# Nanobody design against a DUF7455 domain-containing protein

The target is a DUF7455 domain-containing protein from unclassified Caudoviricetes.

Target sequence: MEPVVAEPEVEATEERPLSNRLNHSDRCDACGAQAFVWATMPNAKEGLRYCSHHFNKYEAKLREYAIDIVDERYKINLKASASSPD

Starting nanobody, numbered sequentially along the chain: QVQLVESGGGLVQAGGSLRLSCAASGFTFSSNNMYWYRQAPGKEREWVAAILVFVNAEEYADSVKGRFTISRDNAKNTVYLQMNSLKPEDTAVYYCYVRDGGDYWGQGTQVTVSA

This is the structural model for those sequences.
């Protein structure tokens, strides 16, 4: 007799708009490239911003310390998939 | 309010070394990343190095990697740039920078590397 494991019901019916808080003028705090992630840190006057490269590099430490992470890296994939000019 | 004062620049022959200092005040130094930039005549200001809080890491531009070392002393509210194996192409005004509710730059210190 195999144990029955009930899968948790995913309550993903709520619409969650993709974040759009970062723009082209937001610069990575590690290198100055365009930022796609915003991290809110404890005891920091303002949040830190990261390009995809530096967020990927530091993700484990950032997720450990940050109060909140706003991740807009989806914007990179949208640009890559929209390769045809209109 | 926020003040950044660079020092330690000068004239040095190629292959030589210099240590730049940036004395900081007017913000919580230990909670902020600190940066070095440089600007050569006729060129745009370029990033050189960063020392990153929270992730305990340093980042360098490829052109200086292995020759320059950024460090900080939180007790003295000071960031340093140790520059070794200097080349004529390192000649520039070097600026300390912090982002803390705004963009704050020091006045710069001139580094000149003669052939």
């Amino acid at each position: 007799m195999e144990p029955v494991v009930a899968e948790p019901e995913v309550e993903a019916t709520e619409e969650r708009p993709l974040s759009n808080r970062l723009n082209h003028s937001d610069r990575c705090d590690a290198c100055g490239a365009q930022a796609f992630v915003w991290a809110t840190m404890p005891n920091a006057k303002e949040g830190l911003r990261y390009c995809s490269h530096h967020f990927n590099k530091y993700e484990a430490k950032l997720r450990e310390y940050a109060i909140d992470i706003v991740d807009e890296r989806y914007k990179i994939n949208l640009k890559a998939s929209a390769s045809s000019p209109d | 309010q926020v003040q950044l004062v660079e020092s330690g620049g000068g004239l040095v022959q190629a292959g030589g070394s210099l240590r730049l200092s940036c004395a900081a005040s007017g913000f919580t130094f230990s909670s902020n990343n600190m940066y070095w930039y440089r600007q050569a005549p006729g060129k745009e200001r370029e990033w050189v190095a960063a020392i990153l809080v929270f992730v305990n890491a340093e980042e360098y531009a490829d052109s200086v990697k292995g020759r320059f070392t950024i460090s900080r002393d939180n007790a003295k509210n000071t960031v340093y740039l140790q520059m070794n194996s200097l080349k004529p192409e390192d000649t520039a005004v070097y600026y300390c920078y912090v982002r803390d509710g705004g963009d704050y730059w020091g006045q710069g210190t001139q580094v000149t590397v003669s052939a």

All structures and binding outcomes here are computed predictions, not measurements.

## 1. Design V55E

Introducing V55E into the starting binder, the first template, decreases its predicted affinity. Val55, in CDR2, rests against the target's helical Tyr58, Lys61 and Leu62. The variant cannot be placed reliably, but a carboxylate probably suits this largely nonpolar patch poorly, despite the nearby lysine.

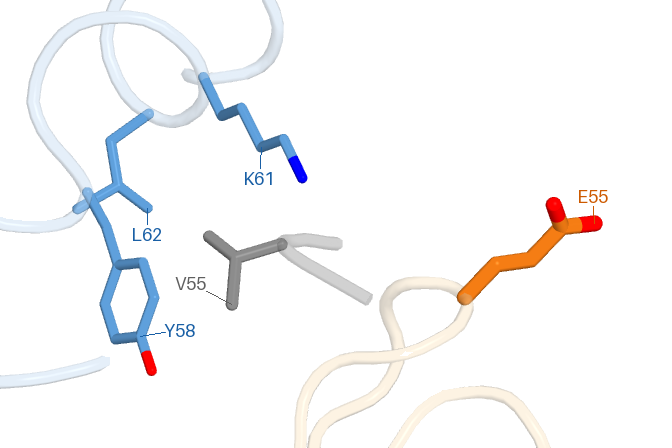
V55E overlaid on the template's pose near target Tyr58, Lys61 and Leu62, with the old side chain gray, the new orange and target residues blue. The close-ups each come from a single predicted structure, whose polar contacts are dashed; a bond that most other predictions lack is treated as absent in the text.

## 2. Design L52Y

The L52Y variant is predicted to bind far less tightly than the template. Leu52, in CDR2, sits against target Ala30 and Tyr58. No dependable binding mode emerges with tyrosine, whose ring may be too bulky here.

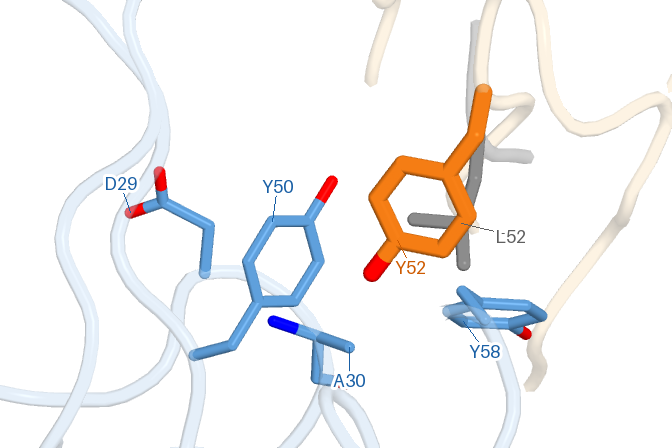
L52Y beside target Ala30 and Tyr58.

## 3. Design E59D, G101A

Grafting E59D and G101A onto the template greatly loosens its predicted grip. Glu59, in CDR2, forms a salt bridge with target Lys57 and a hydrogen bond with Tyr58, which the shorter aspartate may struggle to reach. Gly101, in CDR3, only grazes target Glu46. The new pose is uncertain, and either replacement could be responsible.

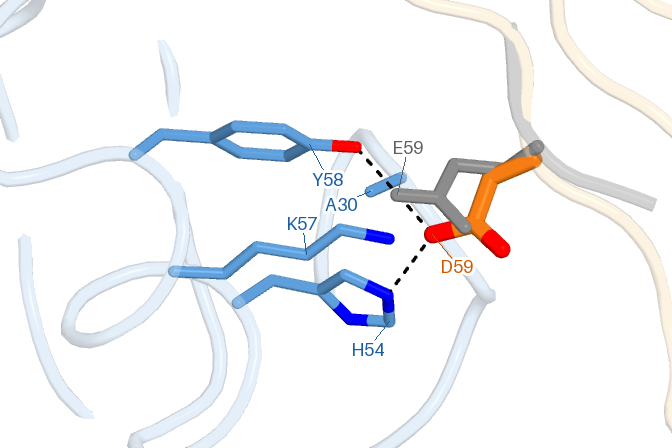
E59D near target His54, Lys57 and Tyr58.

## 4. Design N56D, R99Y

With the template as baseline, N56D and R99Y sharply lower predicted affinity. Asn56, in CDR2, hardly meets target Lys61, whereas Arg99, in CDR3, forms salt bridges with target Asp29 and Glu46. Tyrosine cannot supply that charge pairing, although the paired replacements and an unreliable pose leave the cause open.

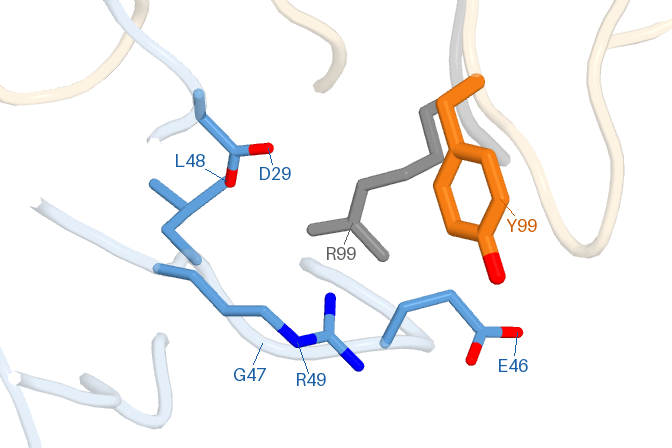
R99Y near target Asp29, Glu46 and Arg49.

## 5. Design E59M, R99E, G101H

The design carrying E59M, R99E and G101H is predicted to be a severely impaired binder. Methionine removes the charge that pairs with target Lys57, glutamate would face the acidic target residues Asp29 and Glu46, and histidine adds bulk near Glu46. Any could contribute, and the model finds no convincing pose.

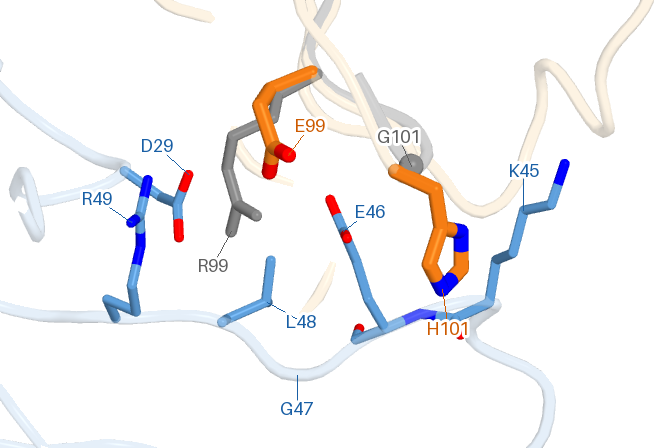
R99E and G101H overlaid on the template's pose near target Asp29, Glu46 and Arg49.

## 6. Design Y35L

Introducing Y35L increases the binder's predicted affinity. Tyr35, at the end of CDR1, hydrogen-bonds to the backbone of target Asp29; leucine gives up that bond but still lies against the residue. Binder Asn33 now hydrogen-bonds to Asp29, and framework Trp47 meets target Ala30.

The smaller side chain may let this target loop settle more snugly. That apparently outweighs losing the binder's Arg99 and Asp100 salt bridges to target Asp29 and Lys45, and its Val55 backbone bond to Lys61. This design becomes the template.

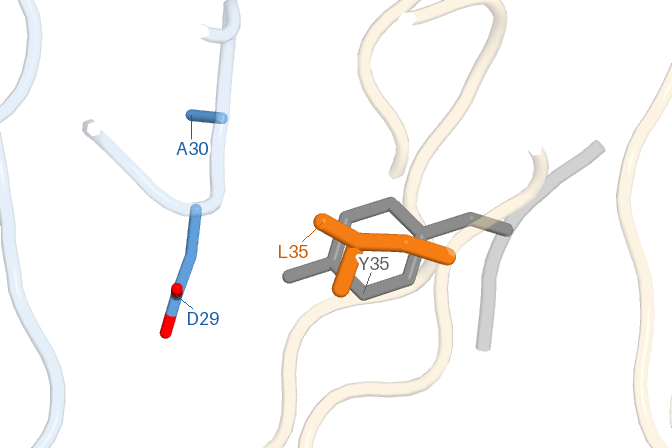
Y35L beside target Asp29 and Ala30.

## 7. Design S31F, F54Y, R99H

The variant with S31F, F54Y and R99H is predicted to bind more tightly than the template. In CDR1, Phe31 leans on target Asn43, which serine only brushed. In CDR2, Tyr54 keeps phenylalanine's contacts with target Met41 and Tyr65 and adds Pro42 and Leu48.

His99 gives up the salt bridge to target Glu46 but lies against Trp38 and Arg49, probably easing repulsion between the arginines. This design does not separate the contributions, and all three replacements enter the template.

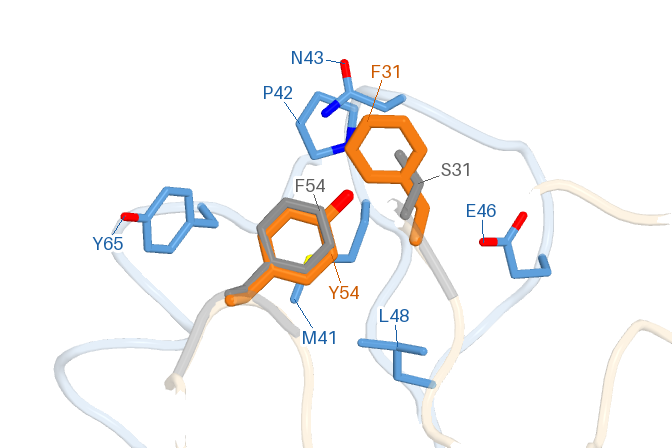
F54Y and S31F near target Met41, Pro42, Asn43, Leu48 and Tyr65.

## 8. Design L52F

Grafting L52F onto the template markedly weakens its predicted hold. Leucine's fit against target Ala30 and Tyr58 gives way to an uncertain pose. Phenylalanine fares like tyrosine, suggesting that the ring itself, even without a hydroxyl, is the difficulty.

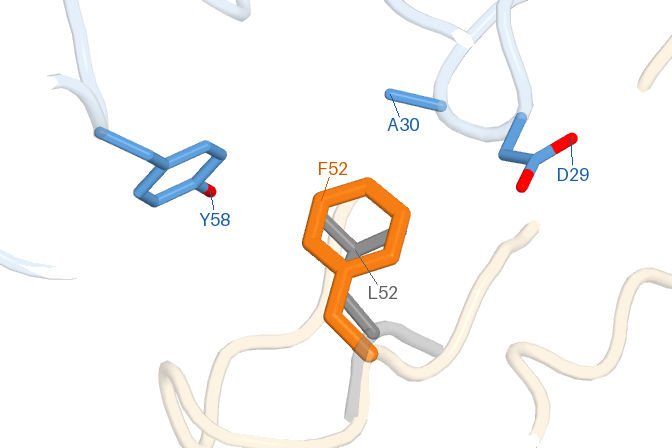
L52F beside target Asp29, Ala30 and Tyr58.

## 9. Design Y54N

Relative to the template, Y54N lowers predicted affinity substantially. Asparagine still touches target Met41 and Leu48 but loses Pro42 and Tyr65. A small polar side chain probably covers too little of this hydrophobic surface.

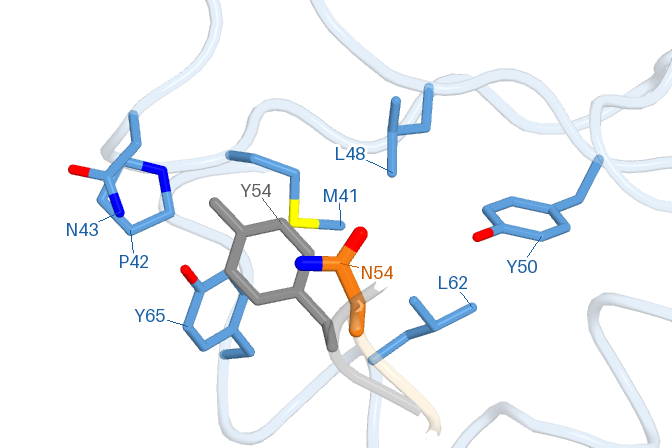
Y54N among target Met41, Pro42, Leu48 and Tyr65.

## 10. Design F31L, A57V

The design combining F31L and A57V is a predicted improvement. Leu31 retains the contact with target Asn43, and Val57, in CDR2, offers target Tyr58 more nonpolar surface than alanine does. Binder Trp47 gains a hydrogen bond to the backbone of target Asp29, and binder Val53 reaches target Leu48.

Meanwhile, binder Ala50 and Leu52 leave target Ala30, and Glu59 loses a hydrogen bond to target His54. The benefit may come from this overall adjustment, and neither replacement can take sole credit. Both join the template.

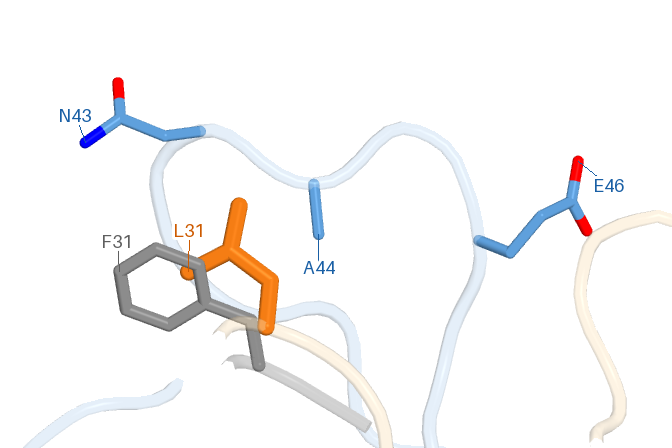
F31L near target Asn43 and Ala44.

## 11. Design H99R

Introducing H99R decreases the binder's predicted affinity. The restored arginine forms salt bridges with target Asp26 and Glu46, but leaves Trp38 and brings positive charge close to Arg49. That target arginine loses its hydrogen bond with binder Tyr97 and its salt bridge with binder Asp103. The new ion pairs apparently fail to repay this disruption.

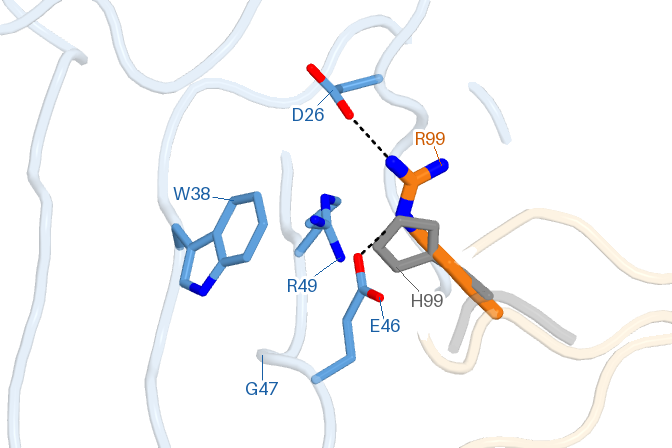
H99R among target Asp26, Trp38, Glu46 and Arg49.

## 12. Design Y54F, H99R

The variant with Y54F and H99R is expected to bind less tightly than the template. Phe54 preserves contact with target Met41, Leu48 and Tyr65, but lacks the hydrogen bond that Tyr54 now makes to the Pro42 backbone. Arg99 again costs target Arg49 its polar partners. Since H99R alone is unfavorable, the hydroxyl's value remains unresolved.

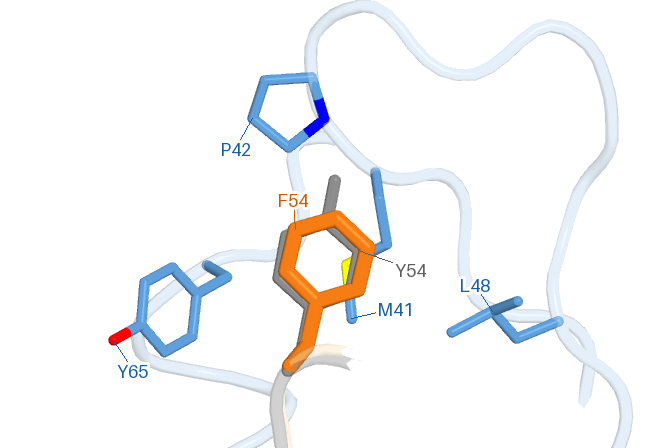
Y54F among target Met41, Pro42, Leu48 and Tyr65.

## 13. Design L52I

Grafting L52I onto the template considerably loosens its predicted grip. Leu52 now touches target Asp29 and Tyr58; isoleucine meets Ala30 and Tyr50 instead, and binder Val53 loses target Leu48. Because these side chains are isomers, the result, together with the aromatic variants, suggests a site selective for leucine's shape.

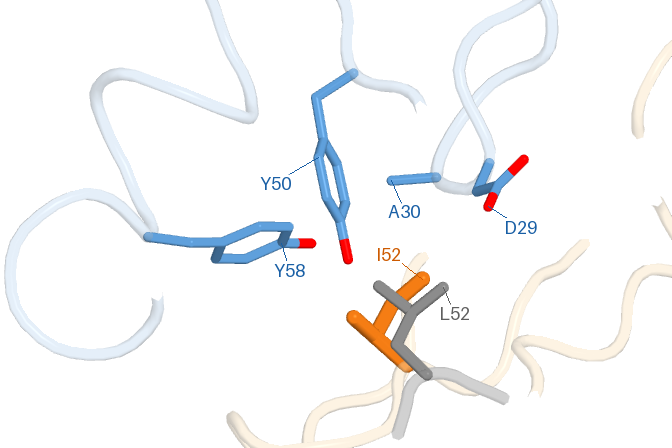
L52I among target Asp29, Ala30, Tyr50 and Tyr58.

## 14. Design N33L

Against the template baseline, N33L lowers predicted affinity steeply. Asn33, in CDR1, hydrogen-bonds to target Asp29 and Tyr50. Leucine is similar in size but its side chain cannot make those bonds, which may explain why no trustworthy pose appears.

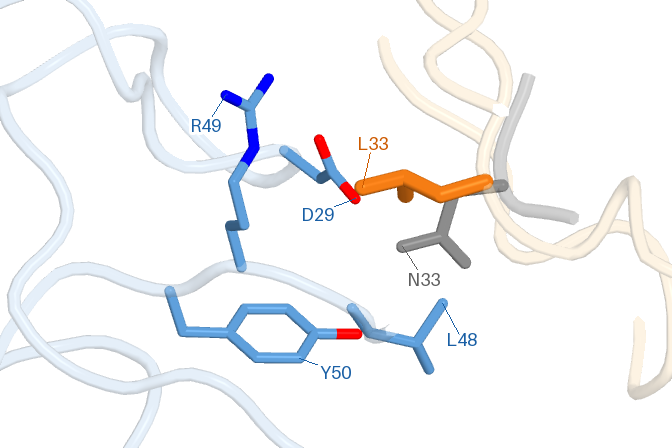
N33L overlaid on the template's pose near target Asp29 and Tyr50.

## 15. Design N33K, Y97W, D100G

The design with N33K, Y97W and D100G is predicted to be a much poorer binder. Lysine could complement target Asp29 in charge, but may be too long to reproduce asparagine's bonds. In CDR3, tryptophan removes the Tyr97 hydroxyl available to target Arg49, while Asp100 only skims target Glu46 before its replacement. The pose is unreliable and the effects cannot be separated.

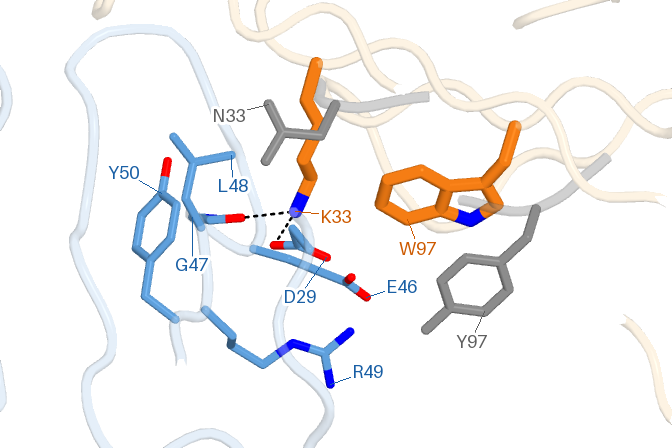
N33K and Y97W near target Asp29, Arg49 and Tyr50.

## 16. Design L31M, D103W

Introducing L31M and D103W greatly decreases predicted affinity. Met31 makes only glancing contact with target Asn43 and Ala44. In CDR3, Trp103 exchanges aspartate's salt bridge with target Arg49 for contact with Ser25. Either loss could account for the decline.

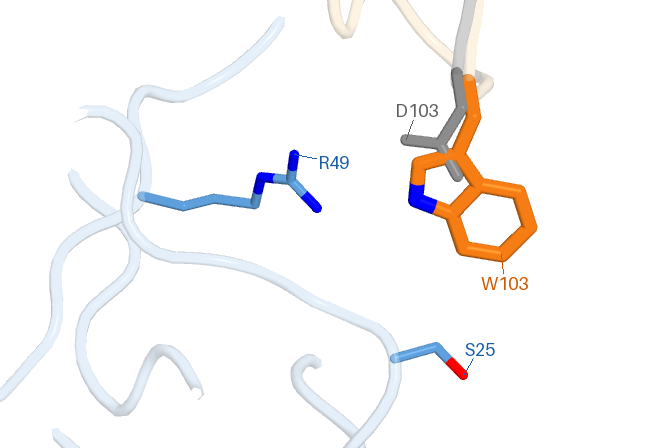
D103W near target Ser25 and Arg49.

## The final design and what the target favors

Design 10 is the best overall, carrying S31L, Y35L, F54Y, A57V and R99H relative to the start. It is predicted to bind far better than the starting nanobody, although its modelled interface is only moderately certain.

Final sequence: QVQLVESGGGLVQAGGSLRLSCAASGFTFSLNNMLWYRQAPGKEREWVAAILVYVNVEEYADSVKGRFTISRDNAKNTVYLQMNSLKPEDTAVYYCYVHDGGDYWGQGTQVTVSA

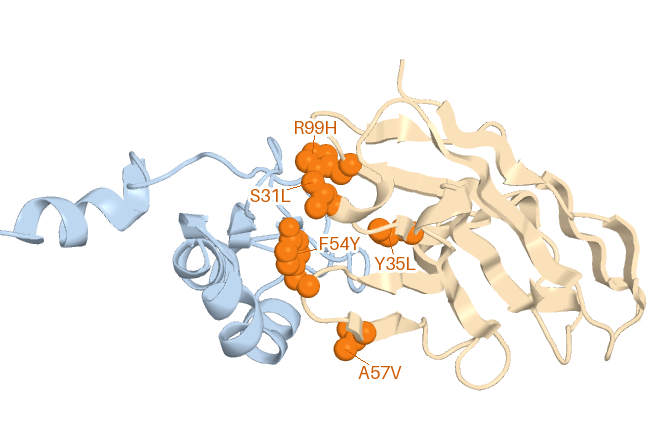
The final complex, with the target pale blue, the binder pale orange and side chains that differ from the start as orange spheres.

Around target Asp29, the predictions favor hydrogen-bonding Asn33 and leucine over tyrosine at binder position 35, with Trp47 lying along the same loop. In CDR2, they favor leucine at 52, an aromatic ring at 54 over target Met41, Leu48 and Tyr65, and nonpolar Val55 against the helix. Leu31, Val57 and the Glu59 salt bridge to target Lys57 belong to the best design, but those positions are tested only in combinations.

Beside target Arg49, the predictions prefer histidine to arginine at binder position 99, with Tyr97 and Asp103 as polar partners. They disfavor aromatic rings or isoleucine at 52, asparagine at 54, glutamate at 55 and leucine at 33.